# Antibody substitutions against a 4Fe-4S ferredoxin-type protein

The target was a 4Fe-4S ferredoxin-type domain-containing protein: MKVLELSGGFEVKVLWDRCKGCGYCIDICPRDVLDFSDALNRRGYHPPFAKHPQRCVGCRLCEVICPDFAIYIEERPGTENP

The starting antibody Fv, numbered sequentially along each chain, was: VH: EVQLVESGGGLIQPGGSLRLSCAASGLAFEHFVLSWVRQAPGKGLEWVSVIPLPSLIYYADSVKGRFTISRDNSKNTLYLQMNSLRAEDTAVYYCARKTSSGYSWGQGTLVTVSS VL: DIQMTQSPSSLSASVGDRVTITCQASQDNGMSANWYQQKPGKAPKLLIYDDDKLHTGVPSRFSGSGSGTDFTFTISSLQPEDIATYYCQQSGNGIMTFGQGTRLEIK

Structure prediction before any mutation:
């Protein structure tokens, strides 16, 4: 399924220092949006980042699985406001 | 380094039932995204089912209503209950785990459906 | 539903040859392709993931490229141990879709 890009999309937000780097959100994403970042947070872990942000369909599975409540989805405001 | 080992394959008559198991090593099994993939003799790979969460399950159309994927997190084991088996279900069945760098696979277990 | 069409279905080449296998998705779902090697009686072995990333321990003679609907797998210099069947694969919404396979033989 292809996400329509003409109206708002979805942004993945990470609470950087809350993450313990477990990778569960990366694994569960059915669109392979996420990967480990190269940088370390203050806890010594590599939090996720949106490697392929355009793939996100807003299913929120990454929110559901995160044991640290460190990742969530925001609906991006559309630039073509009707 | 997670190892996946399938078992439970065998010879069964059409209309029969089998339950396949996939035992996983390692920690955090409850968070594994697990799939069954099959390969008929001399044929290509065909996705069968996936269980990303206990309440979120998808099946290939060819097996809907006949196969049930499940997992027992206390035993680190994935299951595939196969009912109303047909000759077309003859295949090696693999379990596969999704990772950030693709998939890891078990060695497979053979199911032969023949009269 | 996405279909992956792999070409050629079989291929014969000499040691040292450059081998190219292509895979075409029936529509662009924005997803990457993976490539697997499978030898008789064995599980598929992942070689390339995310279009062009080499899986750990895979020799550098293997590579992948592509985007959209067109994906390419290359062996830069064929070795005798590369005799196998090769599959492309794409995932979307938890569903795995495989090409039909390319059987590679040594002349």

All structures here were modelled, and the binding outcomes drawn from them are predictions rather than measurements.

## CDR-L1 and CDR-H3

The first mutant, light M31W, was predicted to bind far worse than the starting sequence. The methionine in CDR-L1 had rested against target R31, D32 and R55, whereas the tryptophan version could not be docked reliably. A slim, flexible side chain can fit among long charged ones, and a rigid indole probably could not.

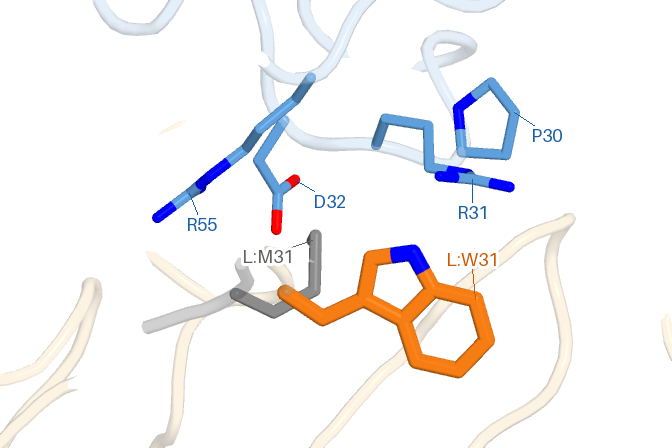
Light M31W beside target P30, R31, D32 and R55, with the old side chain gray, the new one orange and the target's residues blue. Only one of the repeated predictions is pictured each time, with dashes for its possible hydrogen bonds; a bond that most other predictions lack is treated as absent in the text.

Heavy S101L, in CDR-H3, was predicted to be tolerated, with no real gain. Neither serine nor leucine kept a consistent contact with the target, so the added hydrophobic surface apparently had nothing to cover.

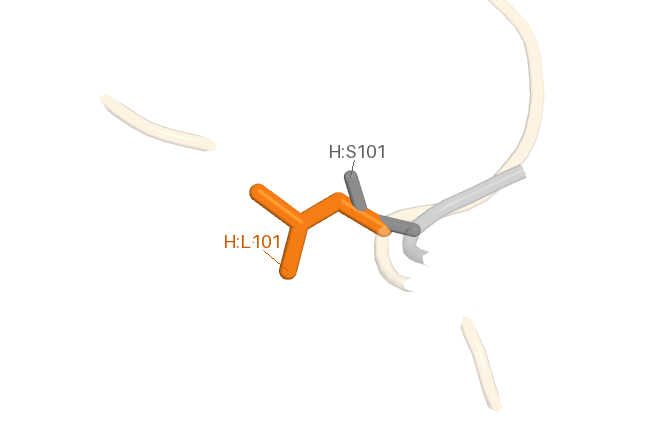
Heavy S101L, with no target residue near enough to draw.

Next door, heavy S100Y left predicted binding about the same. Like serine, tyrosine lay against target F36 and made a backbone hydrogen bond to target D27. There seemed to be room for a ring, but it added no new partner.

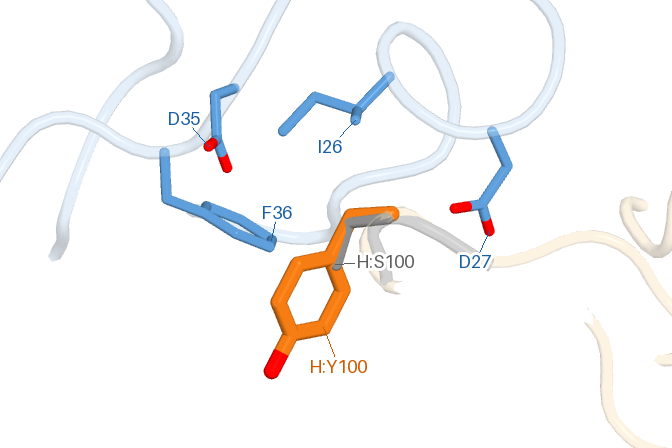
Heavy S100Y with target I26, D27, D35 and F36.

## Heavy position 33 and light position 31

Heavy V33P, in CDR-H1, was far less likely to bind, by the model. Proline touched target D27 and I28 just as valine had, and heavy F32 even gained a contact with target D27, so the contacts did not explain the loss. Proline restricts the backbone and removes its amide hydrogen, which may have strained the loop.

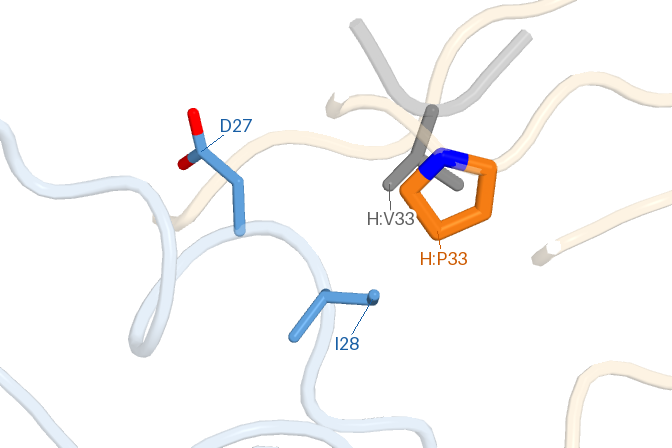
Heavy V33P with target D27 and I28.

Light M31D was predicted to be severely damaging. Aspartate formed a salt bridge with target R31 but gave up methionine's broader contact across target R31, D32 and R55. The nearby arginines might have invited an acid, yet target D32 carried the same charge. Together with the tryptophan result, this suggested that the site needed a flexible, uncharged side chain of methionine's shape.

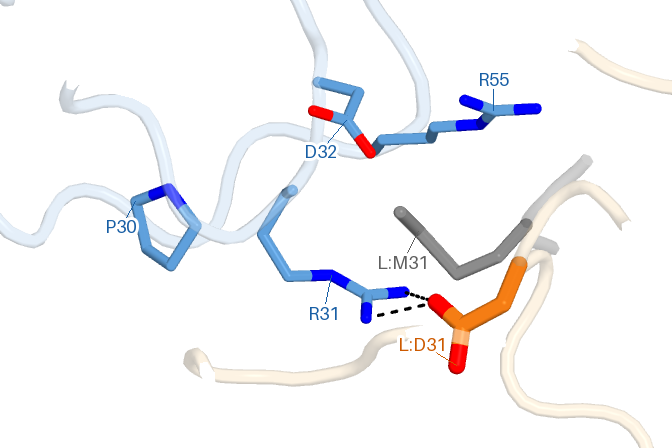
Light M31D with target P30, R31, D32 and R55.

The heavy V33I mutant was predicted to bind much worse. Valine had fitted against target D27 and I28, but with just one more carbon the model found no dependable arrangement of the complex. Since proline had also fared badly, this position appeared sensitive to exact shape, and hydrophobicity alone was not enough.

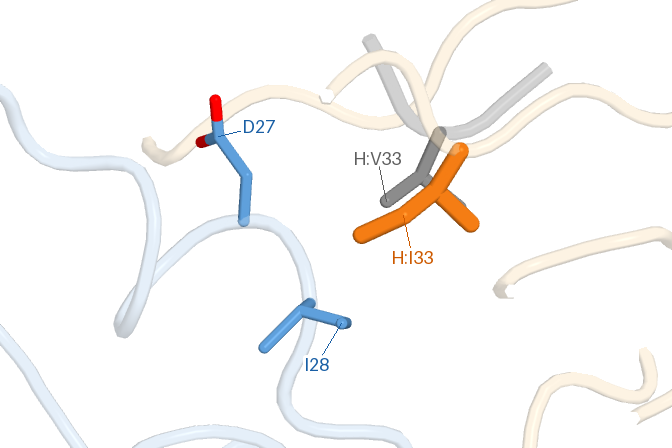
Heavy V33I with target D27 and I28.

## Heavy positions 100 and 101

Heavy S100G was predicted to be advantageous and became the parent sequence. Glycine lost the contact with target F36 but kept the backbone hydrogen bond to target D27, and heavy S101 now reached target D32. Simple crowding seemed an unlikely explanation, because tyrosine had been tolerated here. More plausibly, glycine's backbone freedom let CDR-H3 settle into a better position.

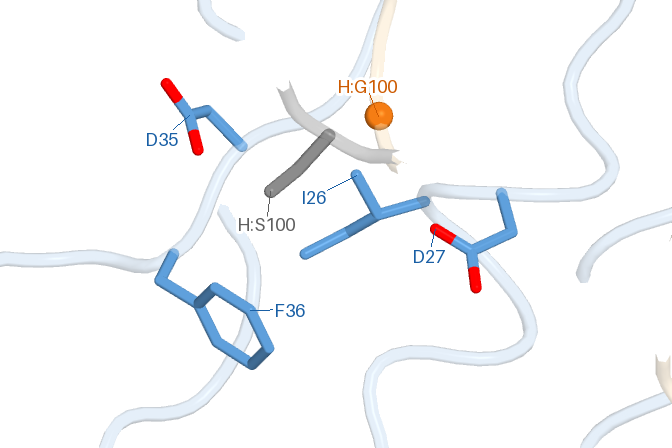
Heavy S100G with target I26, D27, D35 and F36.

On this new parent, heavy S101Q was less likely to bind, by the model, and was dropped. Serine's recently gained contact with target D32 disappeared, and glutamine found no lasting replacement. Leucine had been harmless here while the position was out of contact, so heavy G100 may have created a preference for a small neighbor. The two substitutions were tested on different parents, however, so that remained an inference.

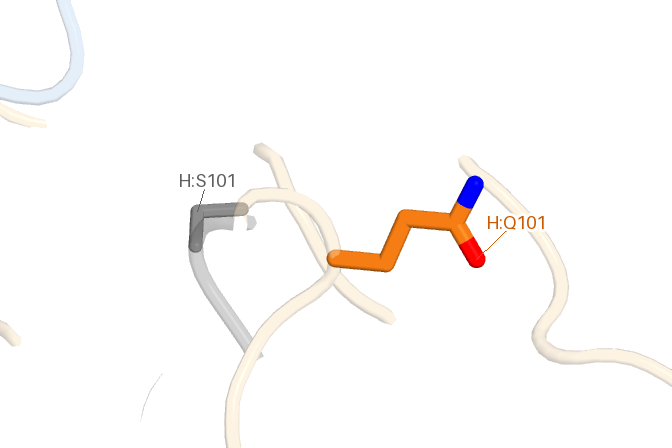
Heavy S101Q, with the old binder laid onto the new pose and no target residue close enough to show.

## CDR-L3 and CDR-L1

Light G94W, in CDR-L3, was predicted to bind better and joined heavy G100 in the parent sequence. Glycine had only grazed target P30. Tryptophan lay against target P30 and L61 and formed a hydrogen bond to the backbone of target I28, while heavy L56 lost its contact with target L61. An indole offers both a broad nonpolar face and an NH donor, which likely suited this hydrophobic patch with a backbone carbonyl beside it.

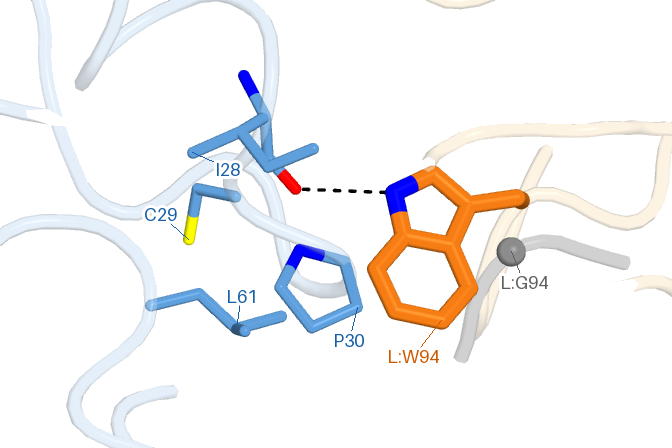
Light G94W with target I28, C29, P30 and L61.

Predicted binding hardly moved with light S32A, and the parent sequence was kept. Serine's hydrogen bond to target R55 gave way to a faint contact, while light D50 gained a salt bridge with the same arginine. The new pairing may have compensated for the missing hydroxyl.

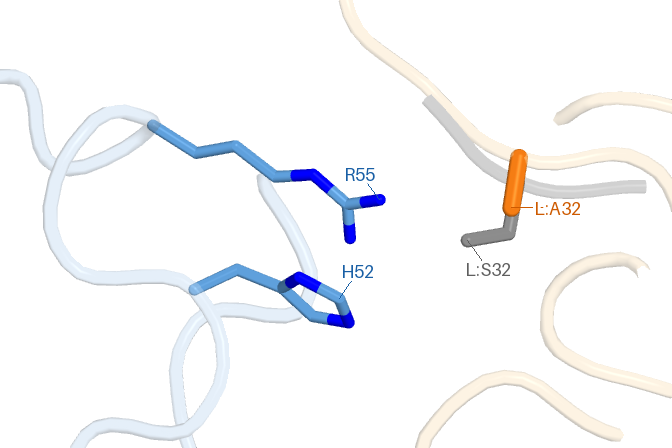
Light S32A with target H52 and R55.

Light N93V was predicted to be tolerated but brought no advantage. Both residues made the same backbone-to-backbone hydrogen bond with target P30. That bond did not involve the side chain, which probably explained why polar and nonpolar residues served equally well.

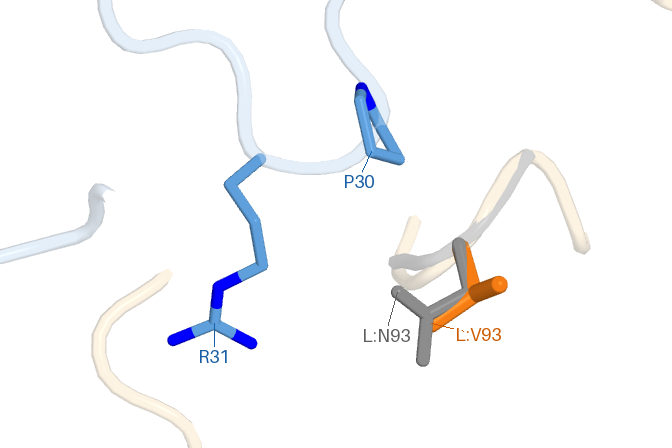
Light N93V with target P30 and R31.

## Around target Y24, R55 and I28

The heavy H31F mutant was about as likely to bind as the parent sequence, by the model. Phenylalanine preserved histidine's contact with target Y24 and also reached target I65. Either ring seemed adequate beside the tyrosine, and the extra contact brought no evident benefit.

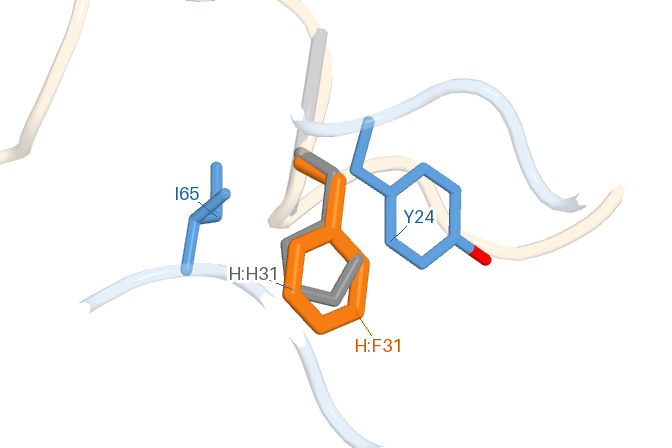
Heavy H31F with target Y24 and I65.

Light S32N also made no appreciable difference to predicted binding. Asparagine's amide took over serine's hydrogen bond to target R55. With alanine accepted as well, this position appeared to allow small residues whether or not they could make that bond.

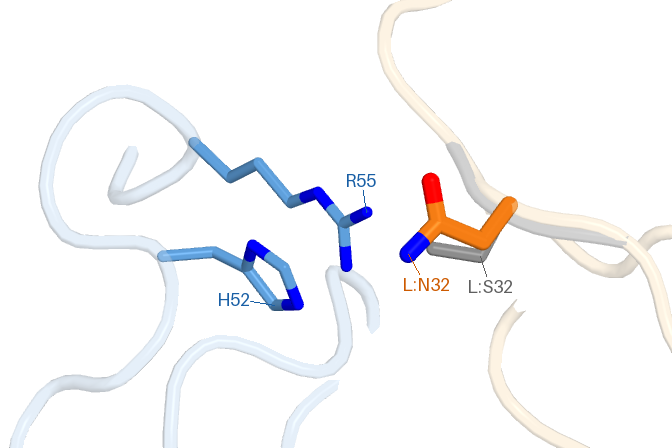
Light S32N with target H52 and R55.

In CDR-H1, heavy A28N was predicted to be neutral. Asparagine stayed against target Y24, as alanine had, and added a hydrogen bond to it. Such a bond often gains little when both partners could bond with water instead, which may have been the case here.

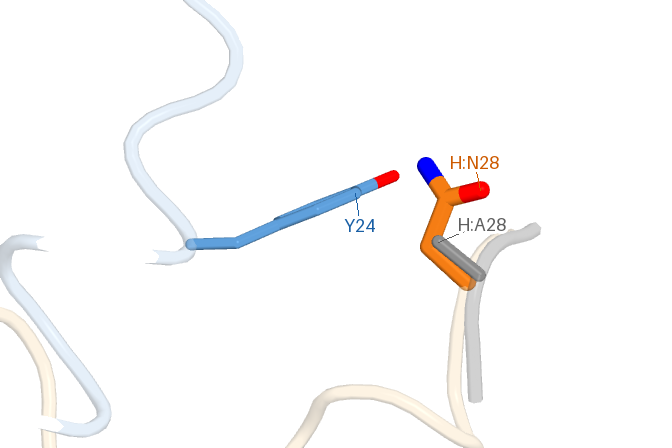
Heavy A28N with target Y24.

Heavy P52S, in CDR-H2, was predicted to bind about as well as the parent sequence. Proline and serine each only brushed target I28, but the surrounding contacts shifted. Heavy L53 moved from target I28 to I65, heavy H31 also reached target I65, and light W94 settled against target I28. The hydrophobic contacts seemed to have been redistributed without a net gain.

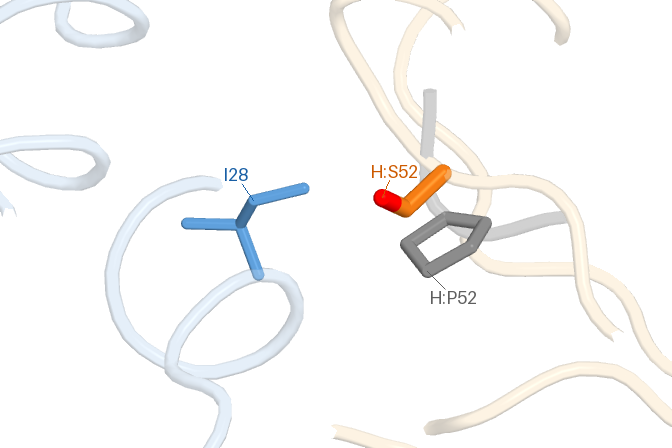
Heavy P52S with target I28.

Light M96L, in CDR-L3, was predicted to be tolerated and, like the other neutral substitutions, was not carried forward. Neither residue engaged the target consistently, so exchanging similar nonpolar side chains probably left the interface undisturbed.

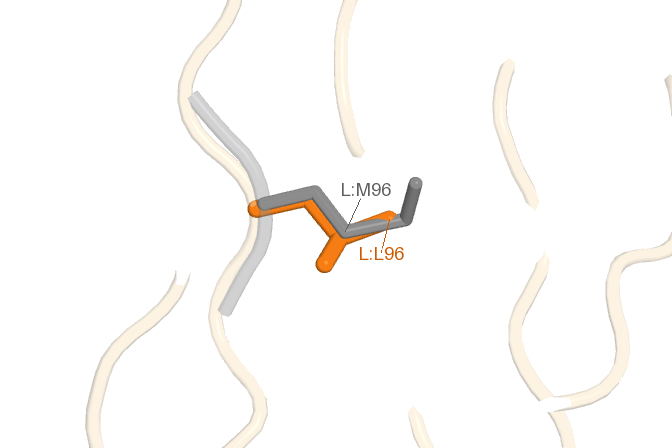
Light M96L, with no target residue within drawing distance.

## The interface as a whole

The best design combined heavy S100G and light G94W. It was predicted to bind far better than the starting antibody, and its interface was modelled with confidence.

Its sequence was: VH: EVQLVESGGGLIQPGGSLRLSCAASGLAFEHFVLSWVRQAPGKGLEWVSVIPLPSLIYYADSVKGRFTISRDNSKNTLYLQMNSLRAEDTAVYYCARKTGSGYSWGQGTLVTVSS VL: DIQMTQSPSSLSASVGDRVTITCQASQDNGMSANWYQQKPGKAPKLLIYDDDKLHTGVPSRFSGSGSGTDFTFTISSLQPEDIATYYCQQSGNWIMTFGQGTRLEIK

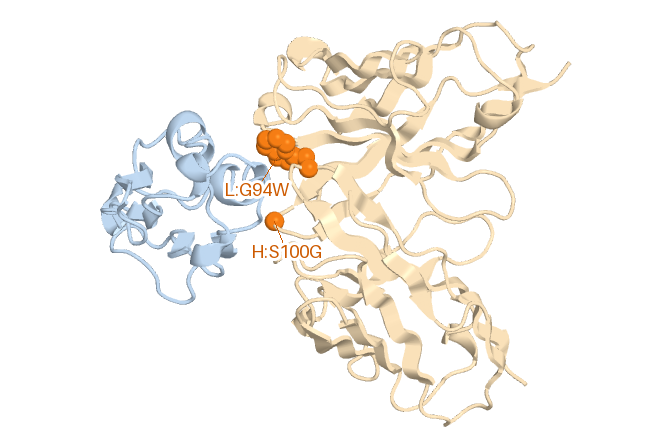
The whole final complex, with the target pale blue, the binder pale orange and the side chains that differ from the start as orange spheres.

The predictions favored a binder built around the target stretch from D27 to D32. Heavy K98 hydrogen-bonded to the backbone of target D27 and C29 and paired with target D32, while light D50 engaged target K51 and H52. Neither was varied, so their importance was inferred from contacts alone.

Among the tested positions, the model preferred a flexible glycine at heavy 100 with a small serine beside it at heavy 101, and a tryptophan at light 94 to cover target P30 and L61 and bond to the backbone of target I28. It also favored keeping the compact valine at heavy 33 against target I28, and the pliable methionine at light 31 across target R31, D32 and R55.

Heavy 28, 31 and 52 and light 32, 93 and 96 accepted the alternatives tried, although extra contacts near target Y24 and I65 earned nothing. The predictions argued against a bulky ring or an acid at light 31, proline or even slightly more bulk at heavy 33, and glutamine at heavy 101 once heavy G100 was in place.